Researcher: This site on a DUF721 domain-containing protein from a Bacteroidota bacterium mixes oily methionines, leucines and isoleucines with charged lysines and glutamates, mostly on helices. How does a nanobody cover the first kind without stranding the second away from water?

The target sequence: MKKGNQKTLGDAIEEYLKAFRLDGKLAETRAISSWEKLMGPAISKHTKSIYIKNKTLYISFDSAVLRKELSFAKDKIKSMLNKEAGIEVITEVFLS

The starting nanobody: EVQLVESGGGLVQAGGSLRLSCVASGIDFERAIMAWYRQPPGNERDWVATILVSTTYYADSVKGRFTVSRDNAKNTLYLQMNSLEPEDTATYYCWDLDENIWGQGTLVTVSS

Predicted starting complex, target first:
């Protein structure tokens, strides 16, 4: 299959899918890492959890005031983190 | 287009005060989430403060000495720096969440 200088179509498809999945996971990691970098440690200290599942960003806070103020900026948070990720990893934001 | 321009940096003696300005254009300034960062010579950029609509957060190292405010009529974000220390020497940047952009920076040098 991988003997010599040529790959099968099946090999090429598998390599593409693996690279696509790895790139997506790395991009999600960049987005989450960017939260503390861009919002600052004081805001991220109030962040109880942050994760991405099915292109939804879930962020929970221990401050109702902070959650309320950020609820008006959901689209901006999405745009900022997708820009840091390099691809669209977030289509929705859920604050709790 | 969105631009951030910092000014007001300079040389100041330890214990002194300085006010930095960041003039913003092309954003909804009244509702903008904005921040100040600083980069000491030869070091990484450090967070200084973030201003939300009704709340401002400060780094522990500047709390009580630095104050962020905004003038919506002038689309200007201010950083009032009091009781300056040599460790406050850095290039200061403003940042805007909407476009995730930075200004060009203004240098503050605090002499002992």
């Amino acid at each position: 299959m991988k003997k010599g200088n040529q790959k099968t179509l099946g090999d090429a498809i598998e390599e593409y899918l693996k690279a696509f999945r790895l790139d997506g996971k790395l991009a999600e990691t960049r987005a989450i890492s960017s939260w503390e970098k861009l919002m600052g440690p004081a805001i991220s200290k109030h962040t109880k959890s942050i994760y991405i599942k099915n292109k939804t960003l879930y962020i929970s806070f221990d401050s109702a005031v902070l959650r309320k103020e950020l609820s008006f900026a959901k689209d901006k948070i999405k745009s900022m983190l997708n820009k840091e990720a390099g691809i669209e990893v977030i289509t929705e934001v859920f604050l709790s | 287009e969105v631009q951030l321009v910092e000014s007001g940096g300079g040389l100041v003696q330890a214990g002194g005060s300085l006010r930095l300005s960041c003039v913003a254009s092309g954003i909804d300034f009244e509702r903008a989430i904005m921040a100040w960062y600083r980069q000491p010579p030869g070091n990484e950029r450090d967070w200084v403060a973030t201003i939300l609509v009704s709340t401002t957060y400060y780094a522990d190292s500047v709390k009580g000495r630095f104050t962020v405010s905004r003038d919506n009529a002038k689309n200007t974000l201010y950083l009032q720096m009091n009781s300056l220390e040599p460790e406050d020497t850095a290039t200061y940047y403003c940042w805007d969440l909407d476009e995730n952009i930075w200004g060009q920076g203004t240098l503050v040098t605090v002499s002992s």

Modeller: Every structure and outcome here is a computed prediction, and none comes from a binding experiment. Each mutant is compared with the parent, the best design so far. Numbering runs sequentially along each chain, without an antibody scheme.

Researcher: What does Trp95→Tyr do in the binder's CDR3?

Modeller: It underperforms badly in silico. Trp95 rests against the target's Leu38 and Met80, whereas the mutant has no reliable placement. The smaller, more polar ring may cover that patch too poorly.

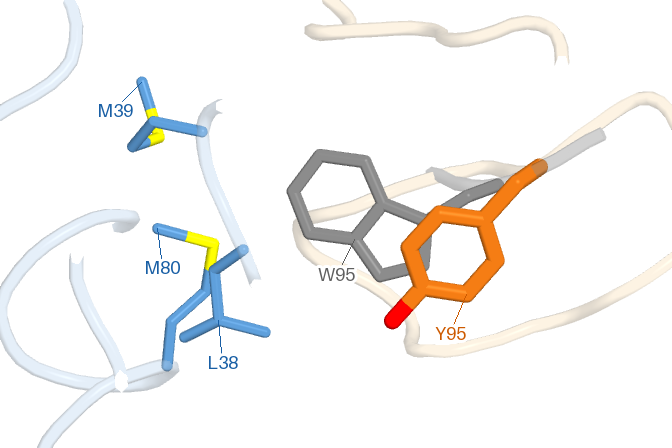
Trp95→Tyr, with the old side chain gray, the new one orange, and target residues Leu38, Met39 and Met80 blue. Each close-up shows one of several predicted models, with close polar atoms joined by dashes; the description keeps to bonds found in a majority of the models.

Researcher: And Thr55→Leu, in CDR2?

Modeller: That is a better predicted binder and becomes the parent. Threonine hydrogen-bonded to the target's Glu69 through backbone and side chain; leucine instead lies against Val65, Leu66 and Glu69. Binder Leu52 also gains target Leu70, while binder Thr50 loosens from target Ile43. Nonpolar coverage seems worth more here than those bonds.

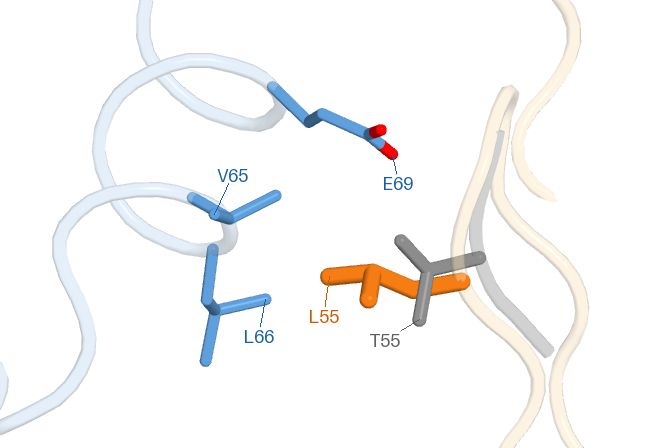
Thr55→Leu beside target Val65, Leu66 and Glu69.

Researcher: What about Leu52→Asn in the same loop?

Modeller: It comes out far behind in the prediction. Leu52 sits against the target's Glu69 and Leu70, and with asparagine no convincing complex forms. An amide of similar size probably cannot replace that hydrocarbon contact.

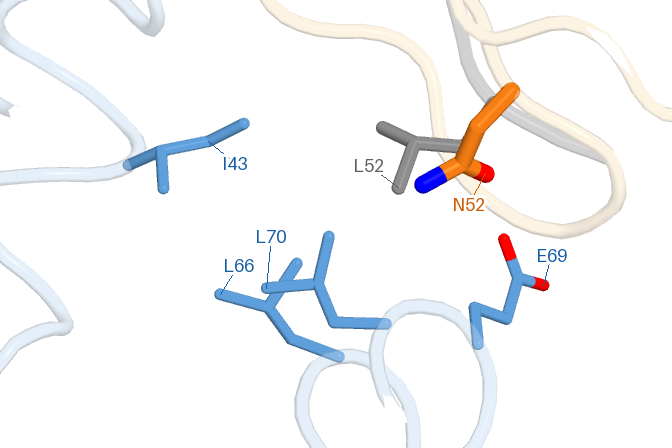
Leu52→Asn overlaid on the parent's pose, near target Ile43, Leu66, Glu69 and Leu70.

Researcher: How does Thr50→Met/Leu97→Met/Asp98→Gln/Asn100→Ser fare, across CDR2 and CDR3?

Modeller: It outperforms the parent in silico, and all four mutations carry forward. Met50 settles against the target's Met39 and Ile43, which threonine only grazed. Met97 keeps leucine's contacts with target Met39, Lys76 and Met80 and adds Ile77. Gln98 still touches target Lys76 but gives up a salt bridge. Ser100 keeps the hydrogen bond to target Glu84 and trades Met80 contact for a backbone bond to Lys83. Flexible methionines may fill the nonpolar surface better, but no single mutation can take the credit.

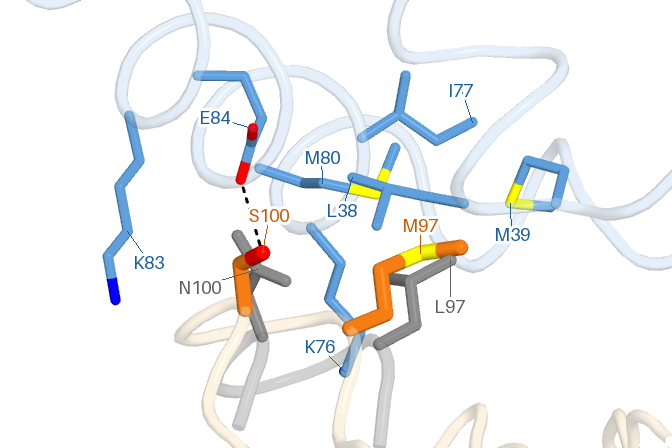
Leu97→Met/Asn100→Ser among target Met39, Lys76, Ile77, Met80, Lys83 and Glu84.

Researcher: What happens with Met34→Leu, in CDR1?

Modeller: The prediction is about level, so the parent stays. Neither residue holds a lasting contact with the target, although the binder's Gln98 gains a backbone hydrogen bond to target Ser79.

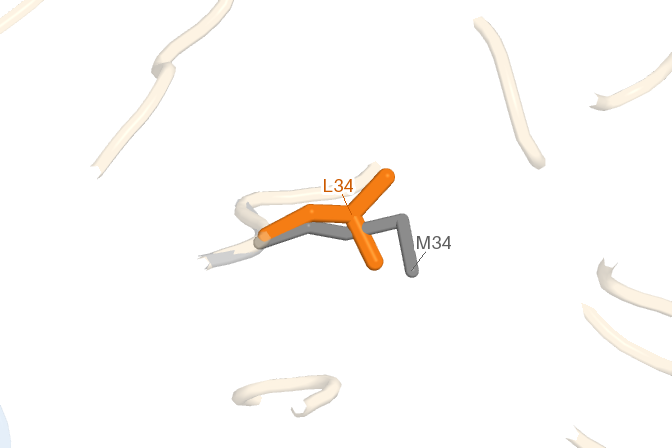
Met34→Leu, with no target residue near enough to draw.

Researcher: And Arg31→Asn/Leu52→Arg/Val53→Tyr/Ser54→Met, across CDR1 and CDR2?

Modeller: By the model, it is much less likely to bind, and its placement is uncertain. In the parent, Arg31 only brushes target Lys76, while Leu52, Val53 and Ser54 all engage target Glu69. Losing Leu52 is a plausible cause, given the asparagine result, but the other mutations may contribute.

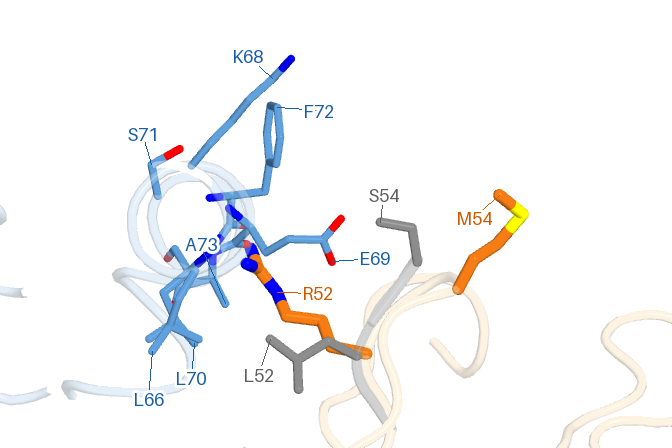
Leu52→Arg/Ser54→Met overlaid on the parent's pose, near target Lys68, Glu69, Leu70 and Phe72.

Researcher: What of Met50→Thr/Val53→Ile/Leu55→Gly/Gln98→Asp?

Modeller: It is a far poorer predicted binder. Thr50 keeps the target's Ile43 but loses Met39, and Gly55 loses leucine's contacts with target Val65 and Glu69. Ile53 preserves the backbone bond to Glu69, and Asp98 restores the salt bridge to target Lys76. The binder's Trp47, Leu52 and Tyr57 also shed contacts, suggesting a general loss of nonpolar packing.

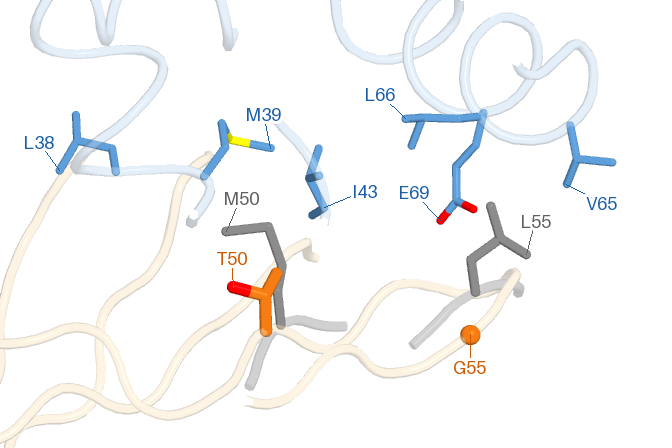
Met50→Thr/Leu55→Gly with target Met39, Ile43, Val65 and Glu69.

Researcher: How about Tyr57→Leu, in CDR2?

Modeller: It comes out ahead in the prediction and is the new parent. Leucine keeps the target's Ala42 and Ile43 but gives up Leu66. Elsewhere, binder Arg31 and Ile33 engage target Lys76, and binder Gln98 bonds to target Ser79, while the binder's Met50, Leu52 and Glu99 lose contacts. The smaller side chain may let the nanobody settle differently, though the contacts alone don't explain the gain.

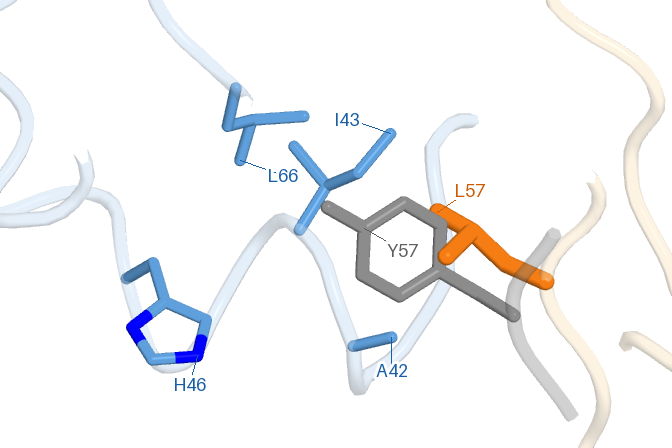
Tyr57→Leu beside target Ala42, Ile43, His46 and Leu66.

Researcher: What does Ser100→Asp do in CDR3?

Modeller: It underperforms heavily in silico. Serine touches the target's Met80 and hydrogen-bonds to Glu84; the mutant finds no dependable pose. Aspartate's side chain cannot donate that bond and would probably repel the glutamate.

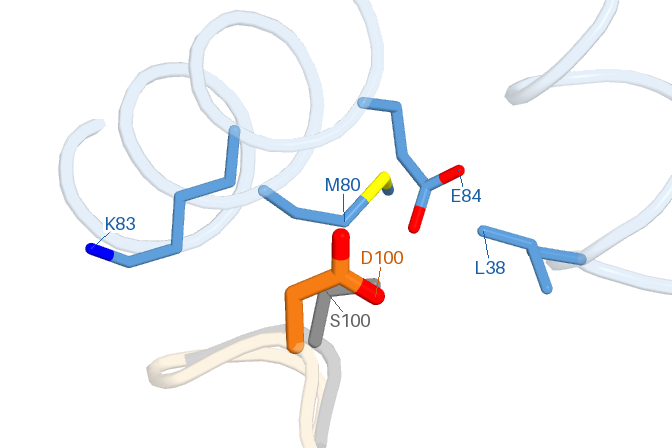
Ser100→Asp overlaid on the parent's pose, near target Met80, Lys83 and Glu84.

Researcher: And Arg31→Asp, in CDR1?

Modeller: Predicted binding is essentially unchanged, and the parent stands. Both residues reach target Lys76 through a backbone hydrogen bond, which survives the charge reversal.

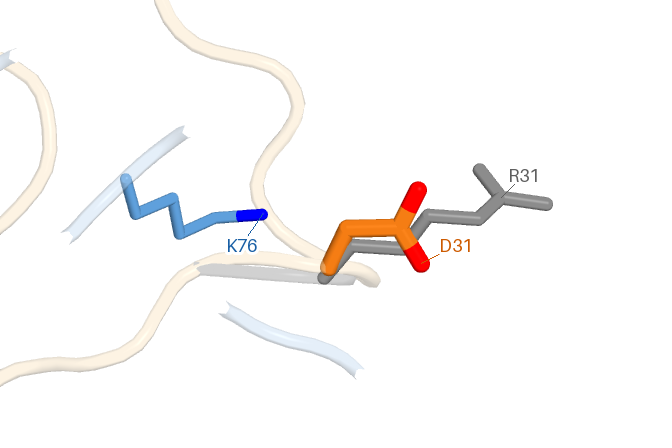
Arg31→Asp beside target Lys76.

Researcher: What about Arg31→Asn alone?

Modeller: It ties with the parent in silico, keeping the same backbone bond. That suggests it was not what hurt the earlier combined mutant.

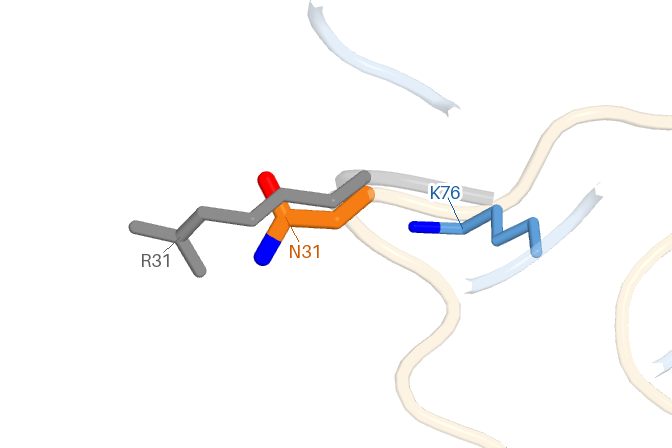
Arg31→Asn beside target Lys76.

Researcher: How does Met34→Leu fare on this parent?

Modeller: It comes out even in the prediction and is not kept. Position 34 still has no stable target contact, and binder Ser100 slips off target Met80 at no evident cost.

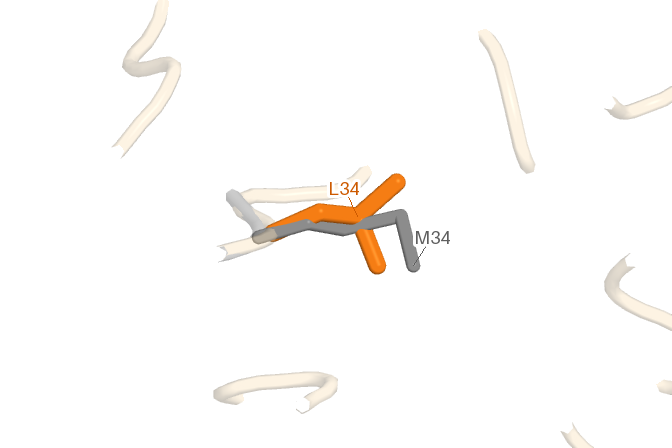
Met34→Leu, with no target residue within drawing range.

Researcher: And Met50→Val/Val53→Tyr/Leu55→Arg/Glu99→Thr?

Modeller: The model makes it far less likely to bind, with no trustworthy pose. In the parent, Met50 touches target Met39, Val53 bonds to Glu69, Leu55 covers Val65 and Glu69, and Glu99 pairs with Lys83. Lost packing, added bulk or altered charge could each be responsible.

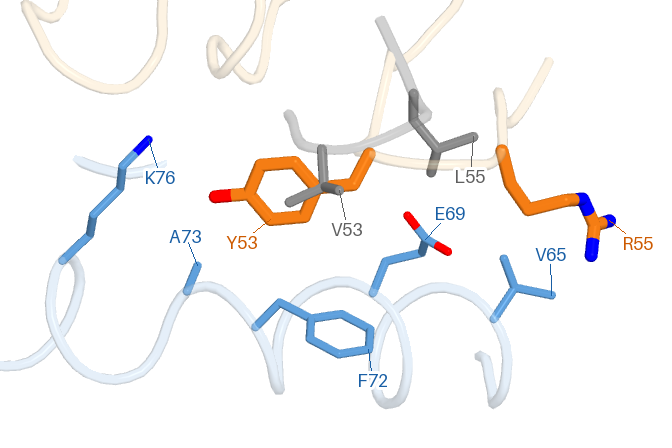
Val53→Tyr/Leu55→Arg with target Val65, Glu69, Phe72, Ala73 and Lys76.

Researcher: What comes of Ser54→Arg, in CDR2?

Modeller: It is neither a better nor a poorer predicted binder, so serine stays. Arginine keeps the backbone bond to target Glu69, replaces serine's side-chain bond with a salt bridge, and reaches Phe72. However, it nears the target's positive Lys68, and binder Leu55 loses target Val65. These effects may cancel.

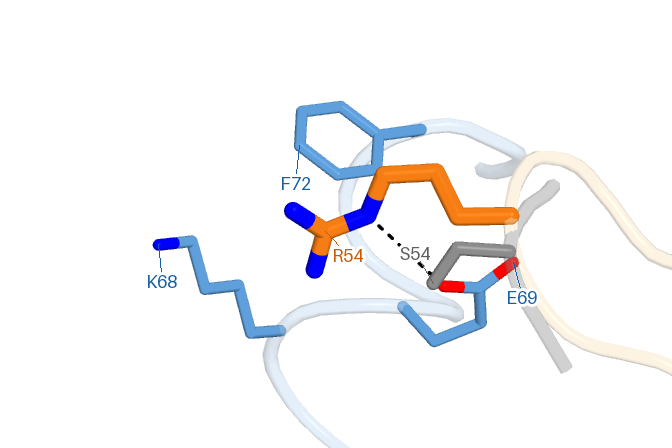
Ser54→Arg among target Lys68, Glu69 and Phe72.

Researcher: And Leu57→Val?

Modeller: It matches the parent in silico without replacing it. Valine keeps target Ile43 but loses Ala42, and binder Leu55 leaves target Val65. Binder Leu52 now touches Ile43, perhaps compensating.

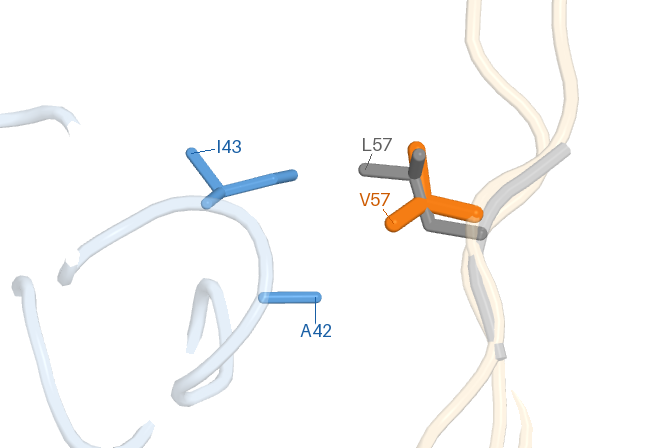
Leu57→Val beside target Ala42 and Ile43.

Researcher: What about Arg31→Glu?

Modeller: The prediction hardly moves, so arginine remains. The backbone bond to target Lys76 persists, though binder Leu55 loses target Val65. Side-chain charge seems unimportant at position 31.

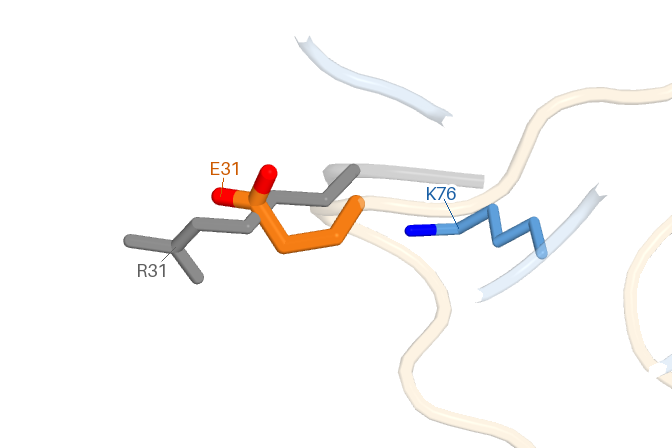
Arg31→Glu beside target Lys76.

Researcher: How does Gln98→Asp do by itself, in CDR3?

Modeller: It is a poorer predicted binder. Aspartate stays against target Lys76 and adds a salt bridge, but glutamine's backbone bond to target Ser79 disappears, as does binder Arg31's bond to Lys76. The charge pair apparently fails to repay the disturbance around it.

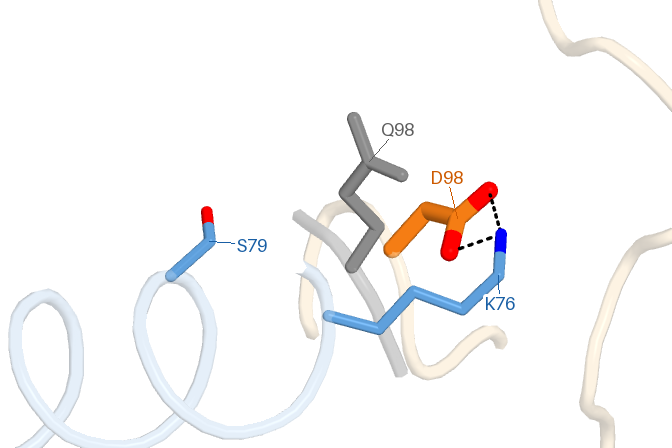
Gln98→Asp with target Lys76 and Ser79.

Researcher: And Ala32→Phe, in CDR1?

Modeller: It falls far behind in the prediction. Phenylalanine leans on target Lys76, which alanine scarcely reached, but binder Ile33 loses that lysine. CDR3 loses its bond to target Ser79 while gaining contact with Ile77 and backbone bonds to Lys83. The ring may crowd the loops, though this mixed exchange doesn't explain so large a drop.

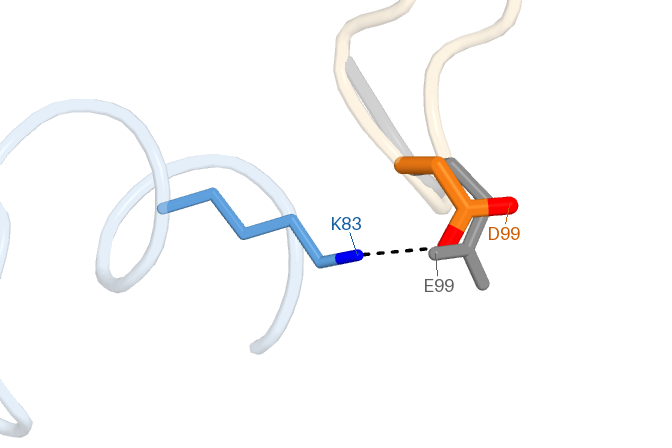
Ala32→Phe beside target Lys76.

Researcher: I have taken that out of turn, since Glu99→Asp, in CDR3, precedes it on the same parent. What does that do?

Modeller: It is on a par with the parent in silico and is not kept. Aspartate retains the salt bridge to target Lys83 but loses glutamate's packing there, and binder Ser100 leaves target Met80. Either acid seems to serve.

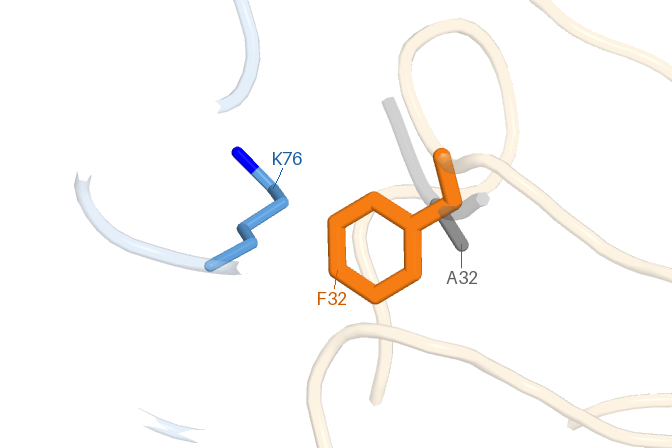
Ala32→Phe beside target Lys76.

Researcher: Which design is best overall?

Modeller: The one carrying Thr50→Met/Thr55→Leu/Tyr57→Leu/Leu97→Met/Asp98→Gln/Asn100→Ser. It far outperforms the starting nanobody in silico, with a confidently predicted interface.

Its sequence: EVQLVESGGGLVQAGGSLRLSCVASGIDFERAIMAWYRQPPGNERDWVAMILVSLTLYADSVKGRFTVSRDNAKNTLYLQMNSLEPEDTATYYCWDMQESIWGQGTLVTVSS

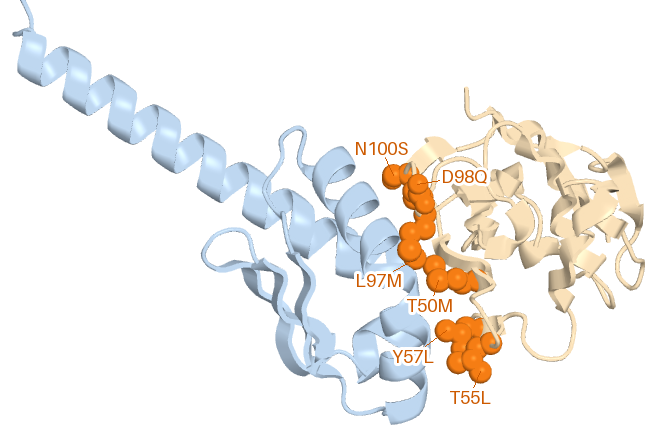
The whole final complex, with the target pale blue, the binder pale orange, and side chains that differ from the start as orange spheres.

Researcher: So what does this target want from a binder?

Modeller: The predictions favor broad nonpolar coverage. The binder's Trp95, Met97 and Met50, with framework Tyr37, Trp47 and Trp102, cover the target's Leu38, Met39 and Met80. Leucines at binder positions 52 and 55 lie along the helix bearing target Glu69, and leucine or valine at 57 meets target Ile43.

Around that core they favor polar partners: binder positions 53 and 54 bonding to target Glu69, glutamine at 98 beside Lys76 and Ser79, an acid at 99 for Lys83, and a neutral hydrogen-bond donor at 100 for Glu84. Binder positions 31 and 34 tolerate the mutations tried. The predictions argue against tyrosine at 95, a polar residue at 52, a bulky ring at 32, and aspartate at 98 or 100.